The target is a cytochrome P460 domain-containing protein from Desulfuromonadales.

Target sequence: MVLRLSLTVALTLMLSTSVFAANLPDTNGKAVIEYLNKTDYQGWQLWPGKTKLYKGTHPHGALLTTYVSSGAYKAIEGKAGGIPNGEFIVKENYTPEKKLAAVTVMYKQQGYSPDGGDWYWLKYAPDGTIDKEGKVDGCIGCHRAVKNNDWLFIGPVK

Starting nanobody, numbered sequentially along the chain: QVQLQESGGGLVQPGGSLRLSCAASGSIFSIYNTGWYRQVPGKERELVATITSSGSTYFADSARGRFTISRGNAKNTVYLQMNNLKPEDTAVYYCWSKLRGGLGERTWGQGTQVTVSS

Predicted structure:
Amino acid sequence: MVLRLSLTVALTLMLSTSVFAANLPDTNGKAVIEYLNKTDYQGWQLWPGKTKLYKGTHPHGALLTTYVSSGAYKAIEGKAGGIPNGEFIVKENYTPEKKLAAVTVMYKQQGYSPDGGDWYWLKYAPDGTIDKEGKVDGCIGCHRAVKNNDWLFIGPVK
Amino acid sequence: QVQLQESGGGLVQPGGSLRLSCAASGSIFSIYNTGWYRQVPGKERELVATITSSGSTYFADSARGRFTISRGNAKNTVYLQMNNLKPEDTAVYYCWSKLRGGLGERTWGQGTQVTVSS
Repeated sequence: MVLRLSLTVALTLMLSTSVFAANLPDTNGKAVIEYLNKTDYQGWQLWPGKTKLYKGTHPHGALLTTYVSSGAYKAIEGKAGGIPNGEFIVKENYTPEKKLAAVTVMYKQQGYSPDGGDWYWLKYAPDGTIDKEGKVDGCIGCHRAVKNNDWLFIGPVK
Repeated sequence: QVQLQESGGGLVQPGGSLRLSCAASGSIFSIYNTGWYRQVPGKERELVATITSSGSTYFADSARGRFTISRGNAKNTVYLQMNNLKPEDTAVYYCWSKLRGGLGERTWGQGTQVTVSS
């Protein structure tokens, strides 16, 4: 009896932590960076099947590490066909010498950019300096080639 | 380079409180994002709370409303005040820190055990 009650409460808490990442940032580069820092995105899971420092291709870094928020991870594993509202794909871009050069972010915001998959795009330097953000034509233009995979090159979501 | 030492863990009854401390040695702790993870044996570490170098705070849903996080006046120490503790809060608690906006490595303490048992 007591063990079943303890198990139920523990299971509820674990499900609640995954469900209640609801204090999402505005589509603003400073707000997104602060959110990524305070949620410690480097503690998130990697894109399923990818390692740290995997080989990249232009225009991204020579070596890449891609972190995904918890709801994104579940959607990718479940082949849901797309990344849910409020989720993140965070790519660290490294030089061949394994030095972090830039962070590129895709943030799903329902209704934000219908012609761009409702993705907010952000590129910033390791020190927090923002290079580009918002409906970034260069990002959208290249990623349009994979719009049927929710604008993601790295791996299938369906 | 920051080195971290946790303290304040222990055994407490449900509904009780504990205050964890994370003391840093090194030159510039105040420019680091700092926080707490916890780990139940056999499970992944989970984020509990963060305080950024700018003073912004974040709490996991399991901790929100029950825990608070703050820096000490000298900014070499970060505290996690845990109130209304529950058996599911039983874990090893790890302090961590990372230079604001810097290279990707986090620094970890050795951990302190928190046990909530009736």

All structures and changes in binding below are computed predictions, and none has been confirmed by measurement.

Problem: True or false: with T50L/T52R in CDR2, the nanobody is predicted to bind less well than the starting design.

Solution: True, and by a wide margin. In the parent sequence, Thr50 hydrogen-bonds to the backbone of target Lys38, Thr52 hydrogen-bonds to target Glu34, and both rest against Lys38. The mutant has no reliable docked structure. Both small hydroxyl side chains give way to larger ones, and either replacement could be responsible.

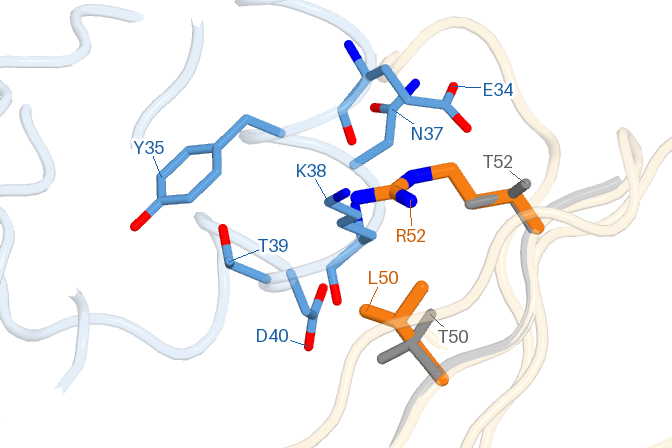
T50L/T52R on the parent's pose near target Glu34 and Lys38, with old side chains gray, new ones orange and target residues blue, as in all close-ups. Each close-up shows one of several predicted models, with close polar atoms joined by dashes; the description keeps to bonds found in a majority of the models.

Problem: Does G102Y in CDR3 reduce the predicted affinity for the target?

Solution: No, it leaves it about as is. Gly102 makes a backbone hydrogen bond with target Pro126, whereas the tyrosine lies against target Ile33, Asn37, Asp127 and Gly128. Elsewhere some contacts go, including the bond from binder Ser54 to target Glu34, so gains and losses may cancel. The mutation is not kept.

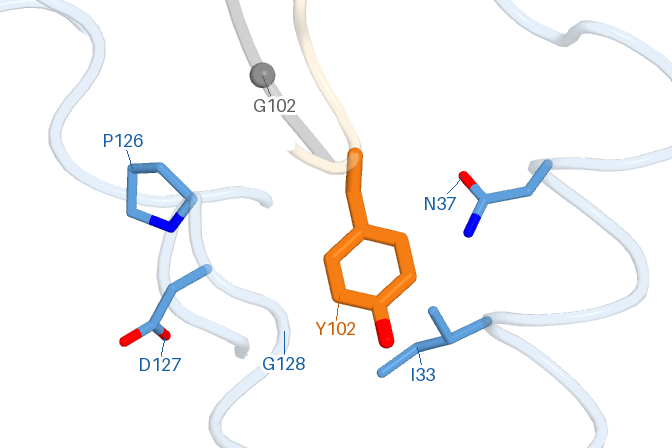
G102Y with target Ile33, Asn37, Pro126, Asp127 and Gly128.

Problem: What is the expected binding outcome of T57Y/Y58R in CDR2?

Solution: Probably much weaker binding, with no dependable placement on the target. Thr57 only grazes target Lys38, but Tyr58 lies against both Lys38 and Thr39. Swapping that ring for a positive charge beside a lysine is a plausible cause, though the two mutations are not tested separately.

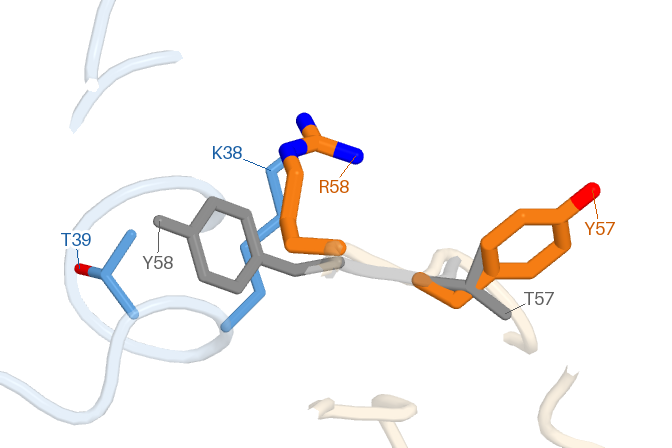
T57Y/Y58R on the parent's pose, with target Lys38 and Thr39.

Problem: In the computational model, does T50W in CDR2 tighten or loosen the complex?

Solution: It loosens it greatly, and the nanobody no longer settles into a credible position. This time Thr50 changes alone. Tryptophan is probably too bulky for a spot so close to the backbone of target Lys38, and it lacks the hydroxyl that suits a hydrogen bond there.

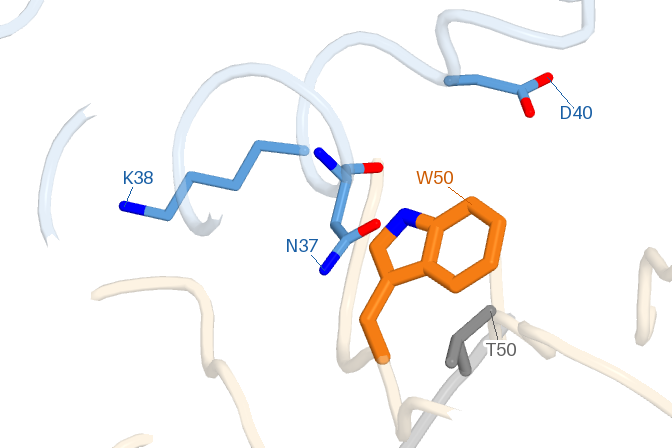
T50W with target Asn37, Lys38 and Asp40.

Problem: True or false: with K98L in CDR3, predicted binding falls below that of the parent sequence.

Solution: True, it falls far below. Lys98 hydrogen-bonds to target Gln42, something a leucine side chain cannot do, and the mutant complex is too uncertain to read. This polar patch seems to call for a long hydrogen-bond donor.

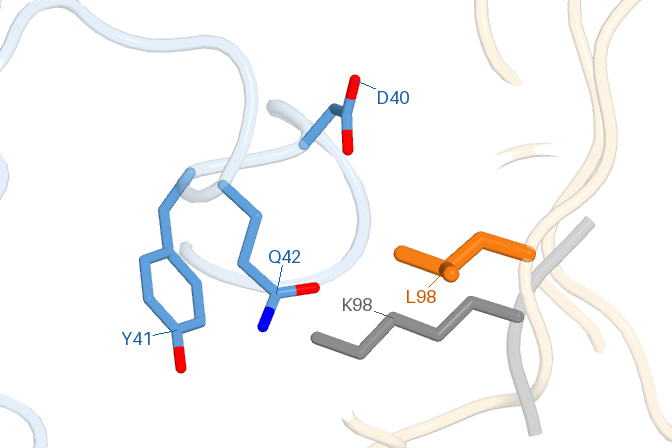
K98L with target Asp40, Tyr41 and Gln42.

Problem: Does G104L in CDR3 lower the modelled affinity?

Solution: No, it stays about the same. The backbone of Gly104 hydrogen-bonds to target Gln42, which the leucine only brushes. Meanwhile, binder Tyr32 and Asn33 gain contacts with target Asn37 and may make up the difference. The parent sequence stays.

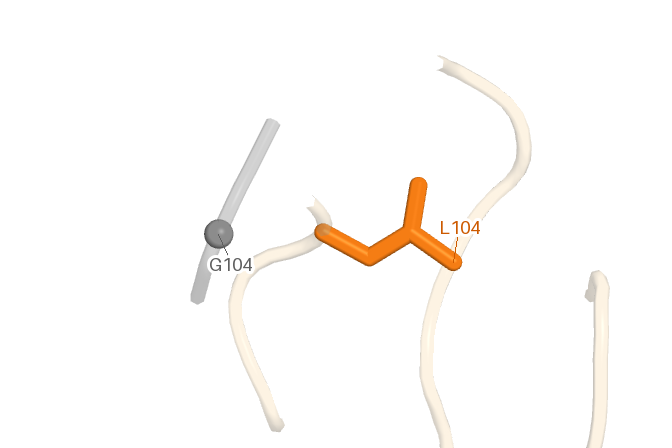
G104L, with no target residue close enough to be drawn.

Problem: What is binding expected to do with S56P in CDR2 and E105D in CDR3?

Solution: It probably drops sharply, and no trustworthy complex emerges. Ser56 hydrogen-bonds to target Glu34, while Glu105 has no lasting contact with the target. Proline removes the hydroxyl and constrains the backbone, making it the likelier culprit, but this step cannot clear E105D.

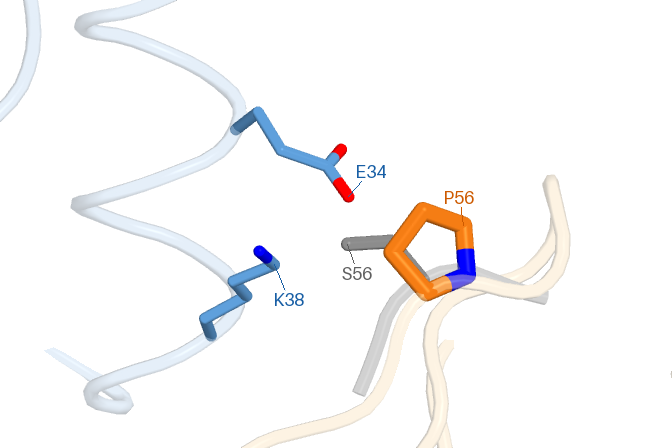
S56P with target Glu34 and Lys38.

Problem: Does G104N/E105L in CDR3 tighten or loosen the modelled complex?

Solution: Neither; it is essentially unchanged. Position 104 trades its backbone bond to target Gln42 for a hydrogen bond and packing with target Tyr94, apparently an even exchange. Position 105 stays clear of the target as either residue. The pair is not carried forward.

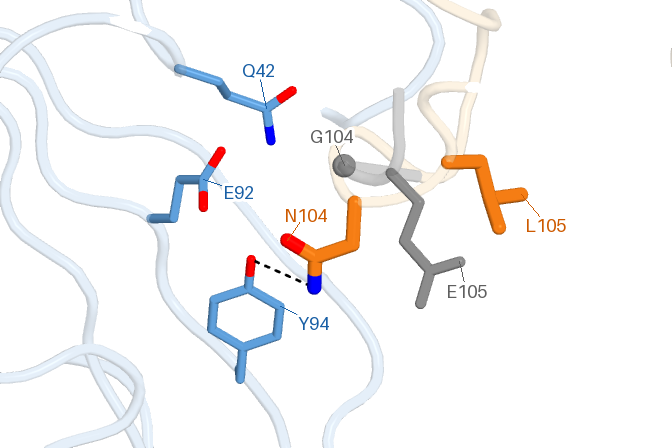
G104N/E105L with target Gln42, Glu92 and Tyr94.

Problem: True or false: with L103E in CDR3, the nanobody is predicted to lose ground to the parent sequence.

Solution: False; it is expected to bind about as well. Leu103 hardly reaches target Leu100, and the glutamate finds no stable partner. Binder Gly102 loses its bond to target Pro126, while small gains appear at target Glu34 and Asn37. The leucine seems to contribute little, and the parent sequence stands.

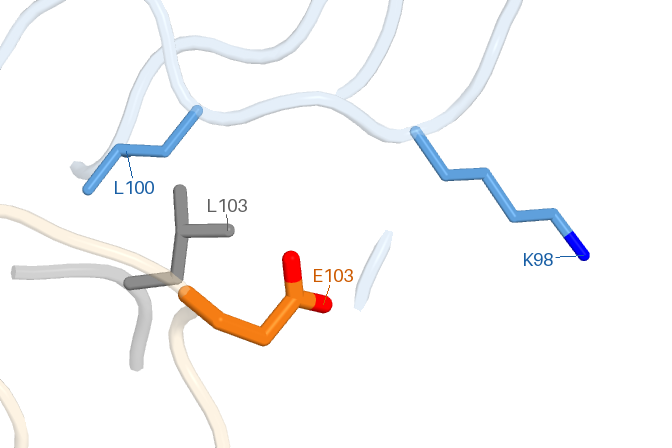
L103E with target Lys98 and Leu100.

Problem: Does R106E in CDR3 reduce the computed affinity?

Solution: Yes, it reduces it severely. Arg106 forms a salt bridge with target Asp40, which binder Tyr37 and Trp96 also contact. With glutamate there is no convincing bound structure, as might be expected when an attraction is replaced by one acid facing another.

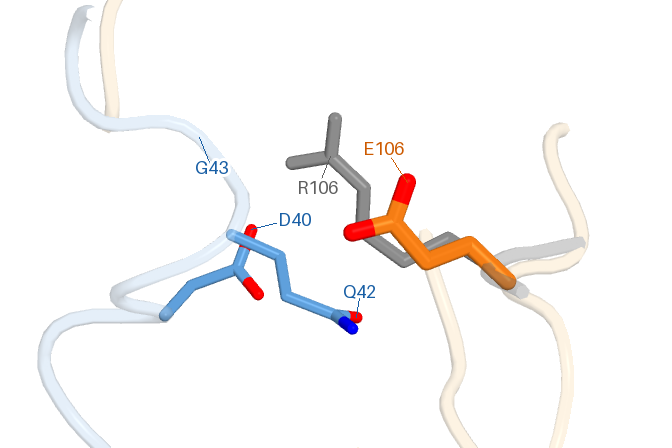
R106E on the parent's pose, with target Asp40, Gln42 and Gly43.

Problem: What is the expected binding outcome of T34S in CDR1 together with G101P in CDR3?

Solution: Probably improved binding. Position 34 makes no consistent target contact before or after. Gly101 only skims the target loop from Pro126 to Gly128, whereas Pro101 packs against Asp127. The nanobody shifts, adding packing between its Thr52 and target Glu34 and between its Arg106 and target Asp40. It gives up the contact of its Leu47 with target Thr39 and the bond from its Gly102 to target Pro126.

Proline may steady the glycine-rich loop, but neither mutation can be credited alone. T34S/G101P becomes the parent sequence.

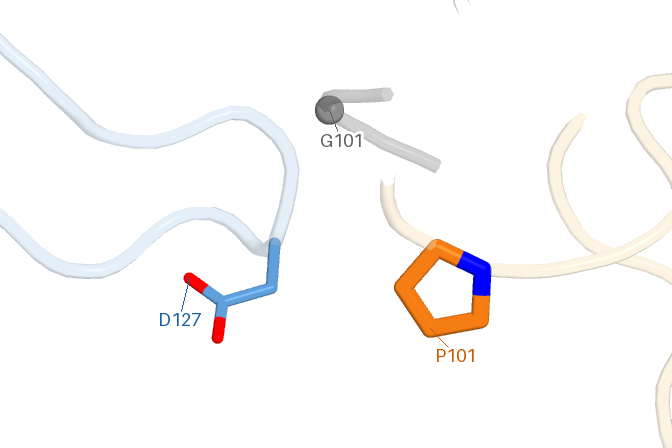
G101P with target Asp127.

Problem: In the model, does K98E/G104H in CDR3 tighten or loosen the complex?

Solution: It loosens it. Lys98 and Gly104 both hydrogen-bond to target Gln42 in the parent sequence. Glu98 scarcely touches it, while His104 bonds to target Tyr41 and packs against Tyr41, Gln42 and Leu100. In the shifted pose, binder Arg106 gains a bond to Gln42 but loses packing on target Asp40. Given K98L, losing the lysine is the likelier cause, and the histidine's new contacts do not rescue the pair.

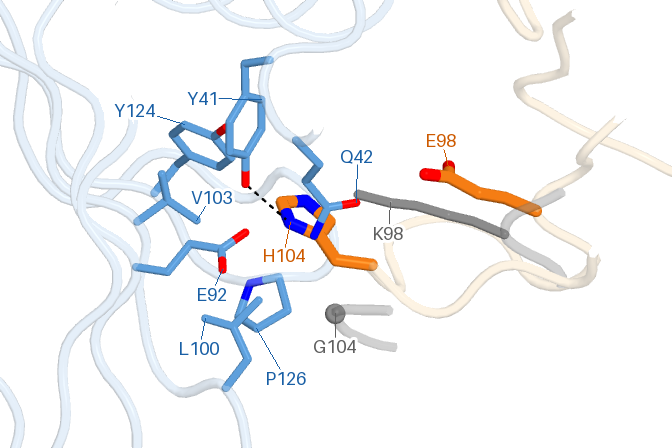
K98E/G104H with target residues including Tyr41, Gln42 and Leu100.

Problem: True or false: with F29S in CDR1, the nanobody is expected to bind less well than the parent sequence.

Solution: True, predicted binding is weaker. Neither phenylalanine nor serine holds a contact with the target, so the interface does not explain this. The ring may help support the shape of CDR1.

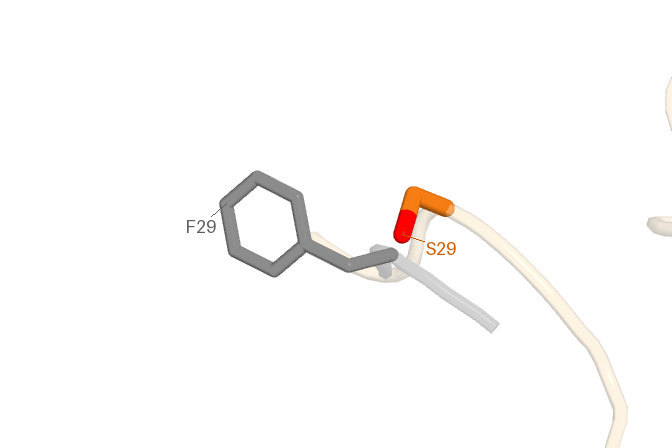
F29S, with no target residue near enough to be shown.

Problem: Does T50K in CDR2 reduce the predicted affinity?

Solution: Yes, drastically, and the model cannot place the nanobody with confidence. Lysine can donate hydrogen bonds, but it is probably too long to reproduce the close approach of Thr50 to the backbone of target Lys38. It also brings a like charge next to that residue.

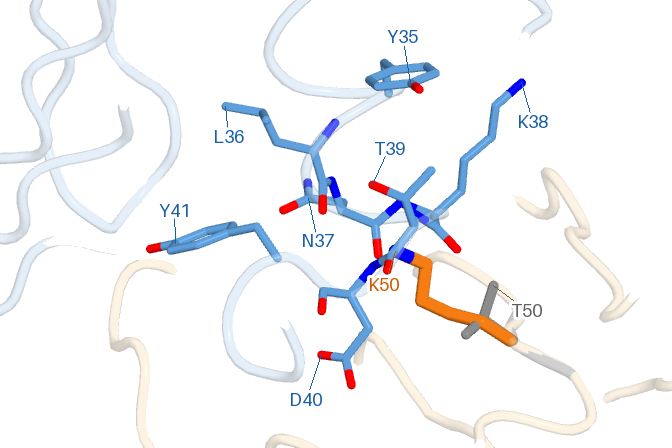
T50K on the parent's pose, with target residues Tyr35 through Tyr41.

Problem: What binding outcome is expected from R106P in CDR3?

Solution: Probably greatly diminished binding. Arg106 packs against target Asp40 and Gln42 in addition to its salt bridge, and proline keeps none of this. The nanobody moves, so its Thr52 loses target Glu34 and its Asn33 loses target Asn37. A new salt bridge from binder Glu105 to target Lys52 does not appear to compensate.

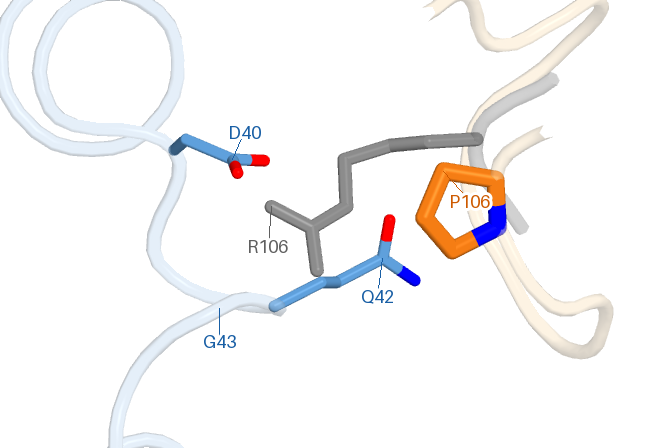
R106P with target Asp40, Gln42 and Gly43.

Problem: Does T50I in CDR2 make the computed complex tighter or looser?

Solution: Far looser, with no well-defined binding position. Isoleucine is branched like threonine and only a little larger, yet has no hydroxyl to offer the backbone of target Lys38. Alongside T50W and T50K, this suggests that the site needs a side chain both small and polar.

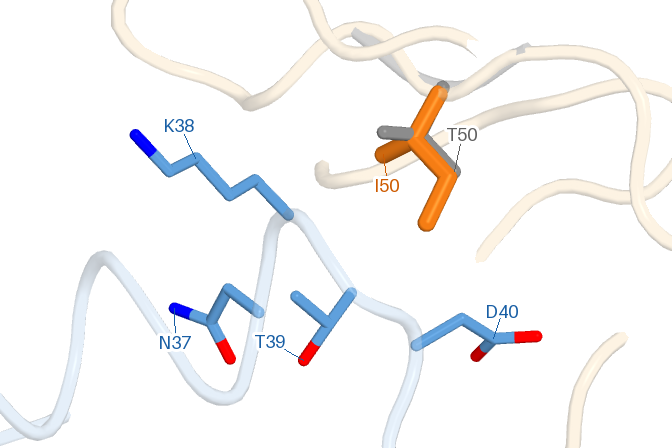
T50I on the parent's pose, with target Asn37, Lys38, Thr39 and Asp40.

Problem: True or false: with R106T in CDR3, the nanobody is predicted to fall behind the parent sequence.

Solution: True, it binds less well in the model, though the drop is smaller than with proline. Threonine is short and neutral, and keeps none of the arginine's contacts with target Asp40 and Gln42. The pose again shifts, pulling binder Thr52 off target Glu34. All the replacements at 106 lose the salt bridge, which suggests that it anchors the wider interface.

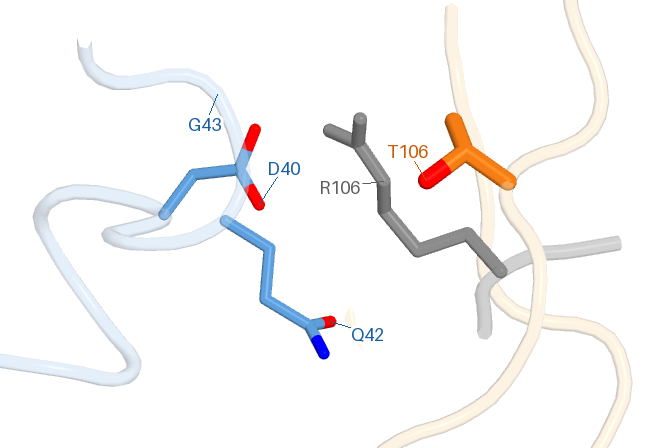
R106T with target Asp40, Gln42 and Gly43.

Problem: Does L103G in CDR3 reduce the expected affinity?

Solution: No, it raises it. Leu103 has no persistent target contact in the parent sequence. With glycine the pose adjusts, and the backbones of both Gly103 and Gly102 hydrogen-bond to the backbone of target Pro126. Glycine probably lets the loop bend closer than a residue with a side chain can, which fits the lack of gain from L103E on the earlier parent. The mutation is kept.

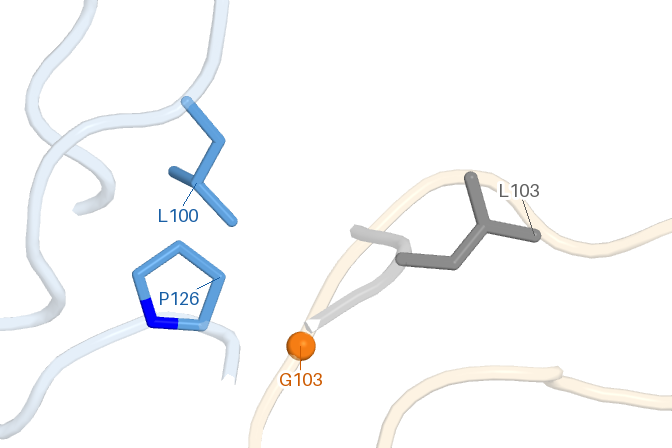
L103G with target Leu100 and Pro126.

The best design overall carries T34S/G101P/L103G. It is predicted to bind far better than the starting nanobody, with moderate confidence in the modelled interface.

Final sequence: QVQLQESGGGLVQPGGSLRLSCAASGSIFSIYNSGWYRQVPGKERELVATITSSGSTYFADSARGRFTISRGNAKNTVYLQMNNLKPEDTAVYYCWSKLRPGGGERTWGQGTQVTVSS

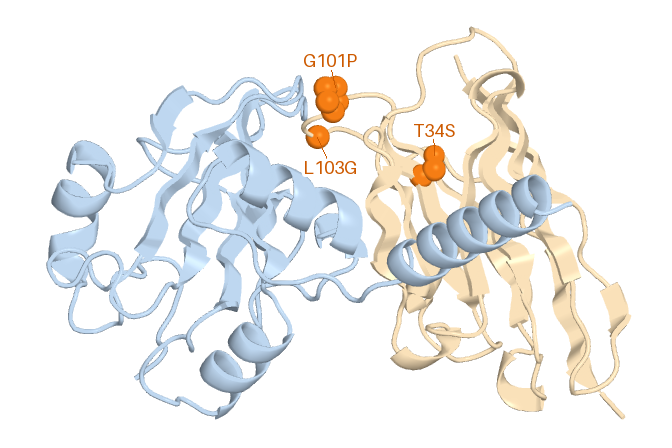
The final complex, with the target pale blue, the binder pale orange and side chains that differ from the start as orange spheres.

The predictions favor a binder that meets the target's polar stretch from Glu34 to Gln42 with well-matched side chains. In CDR2, that means a small hydroxyl residue at 50 for the backbone of target Lys38. Binder Thr52, Ser54 and Ser56 bond to target Glu34 and binder Tyr58 lies against Lys38, although none of these is tested alone. In CDR3, long basic side chains are favored: Lys98 for target Gln42, and Arg106 for target Asp40, with binder Tyr37 and Trp96 alongside.

The tip of CDR3 offers the most freedom. Positions 102 and 104 tolerate larger residues without a predicted gain, while the improvements come from Pro101 paired with Ser34, and from Gly103 bringing the backbone to target Pro126. The predictions argue against bulky, hydrophobic or long charged residues at 50, against giving up the basic residues at 98 and 106, and against shrinking Phe29 to serine, even though it makes no steady contact with the target.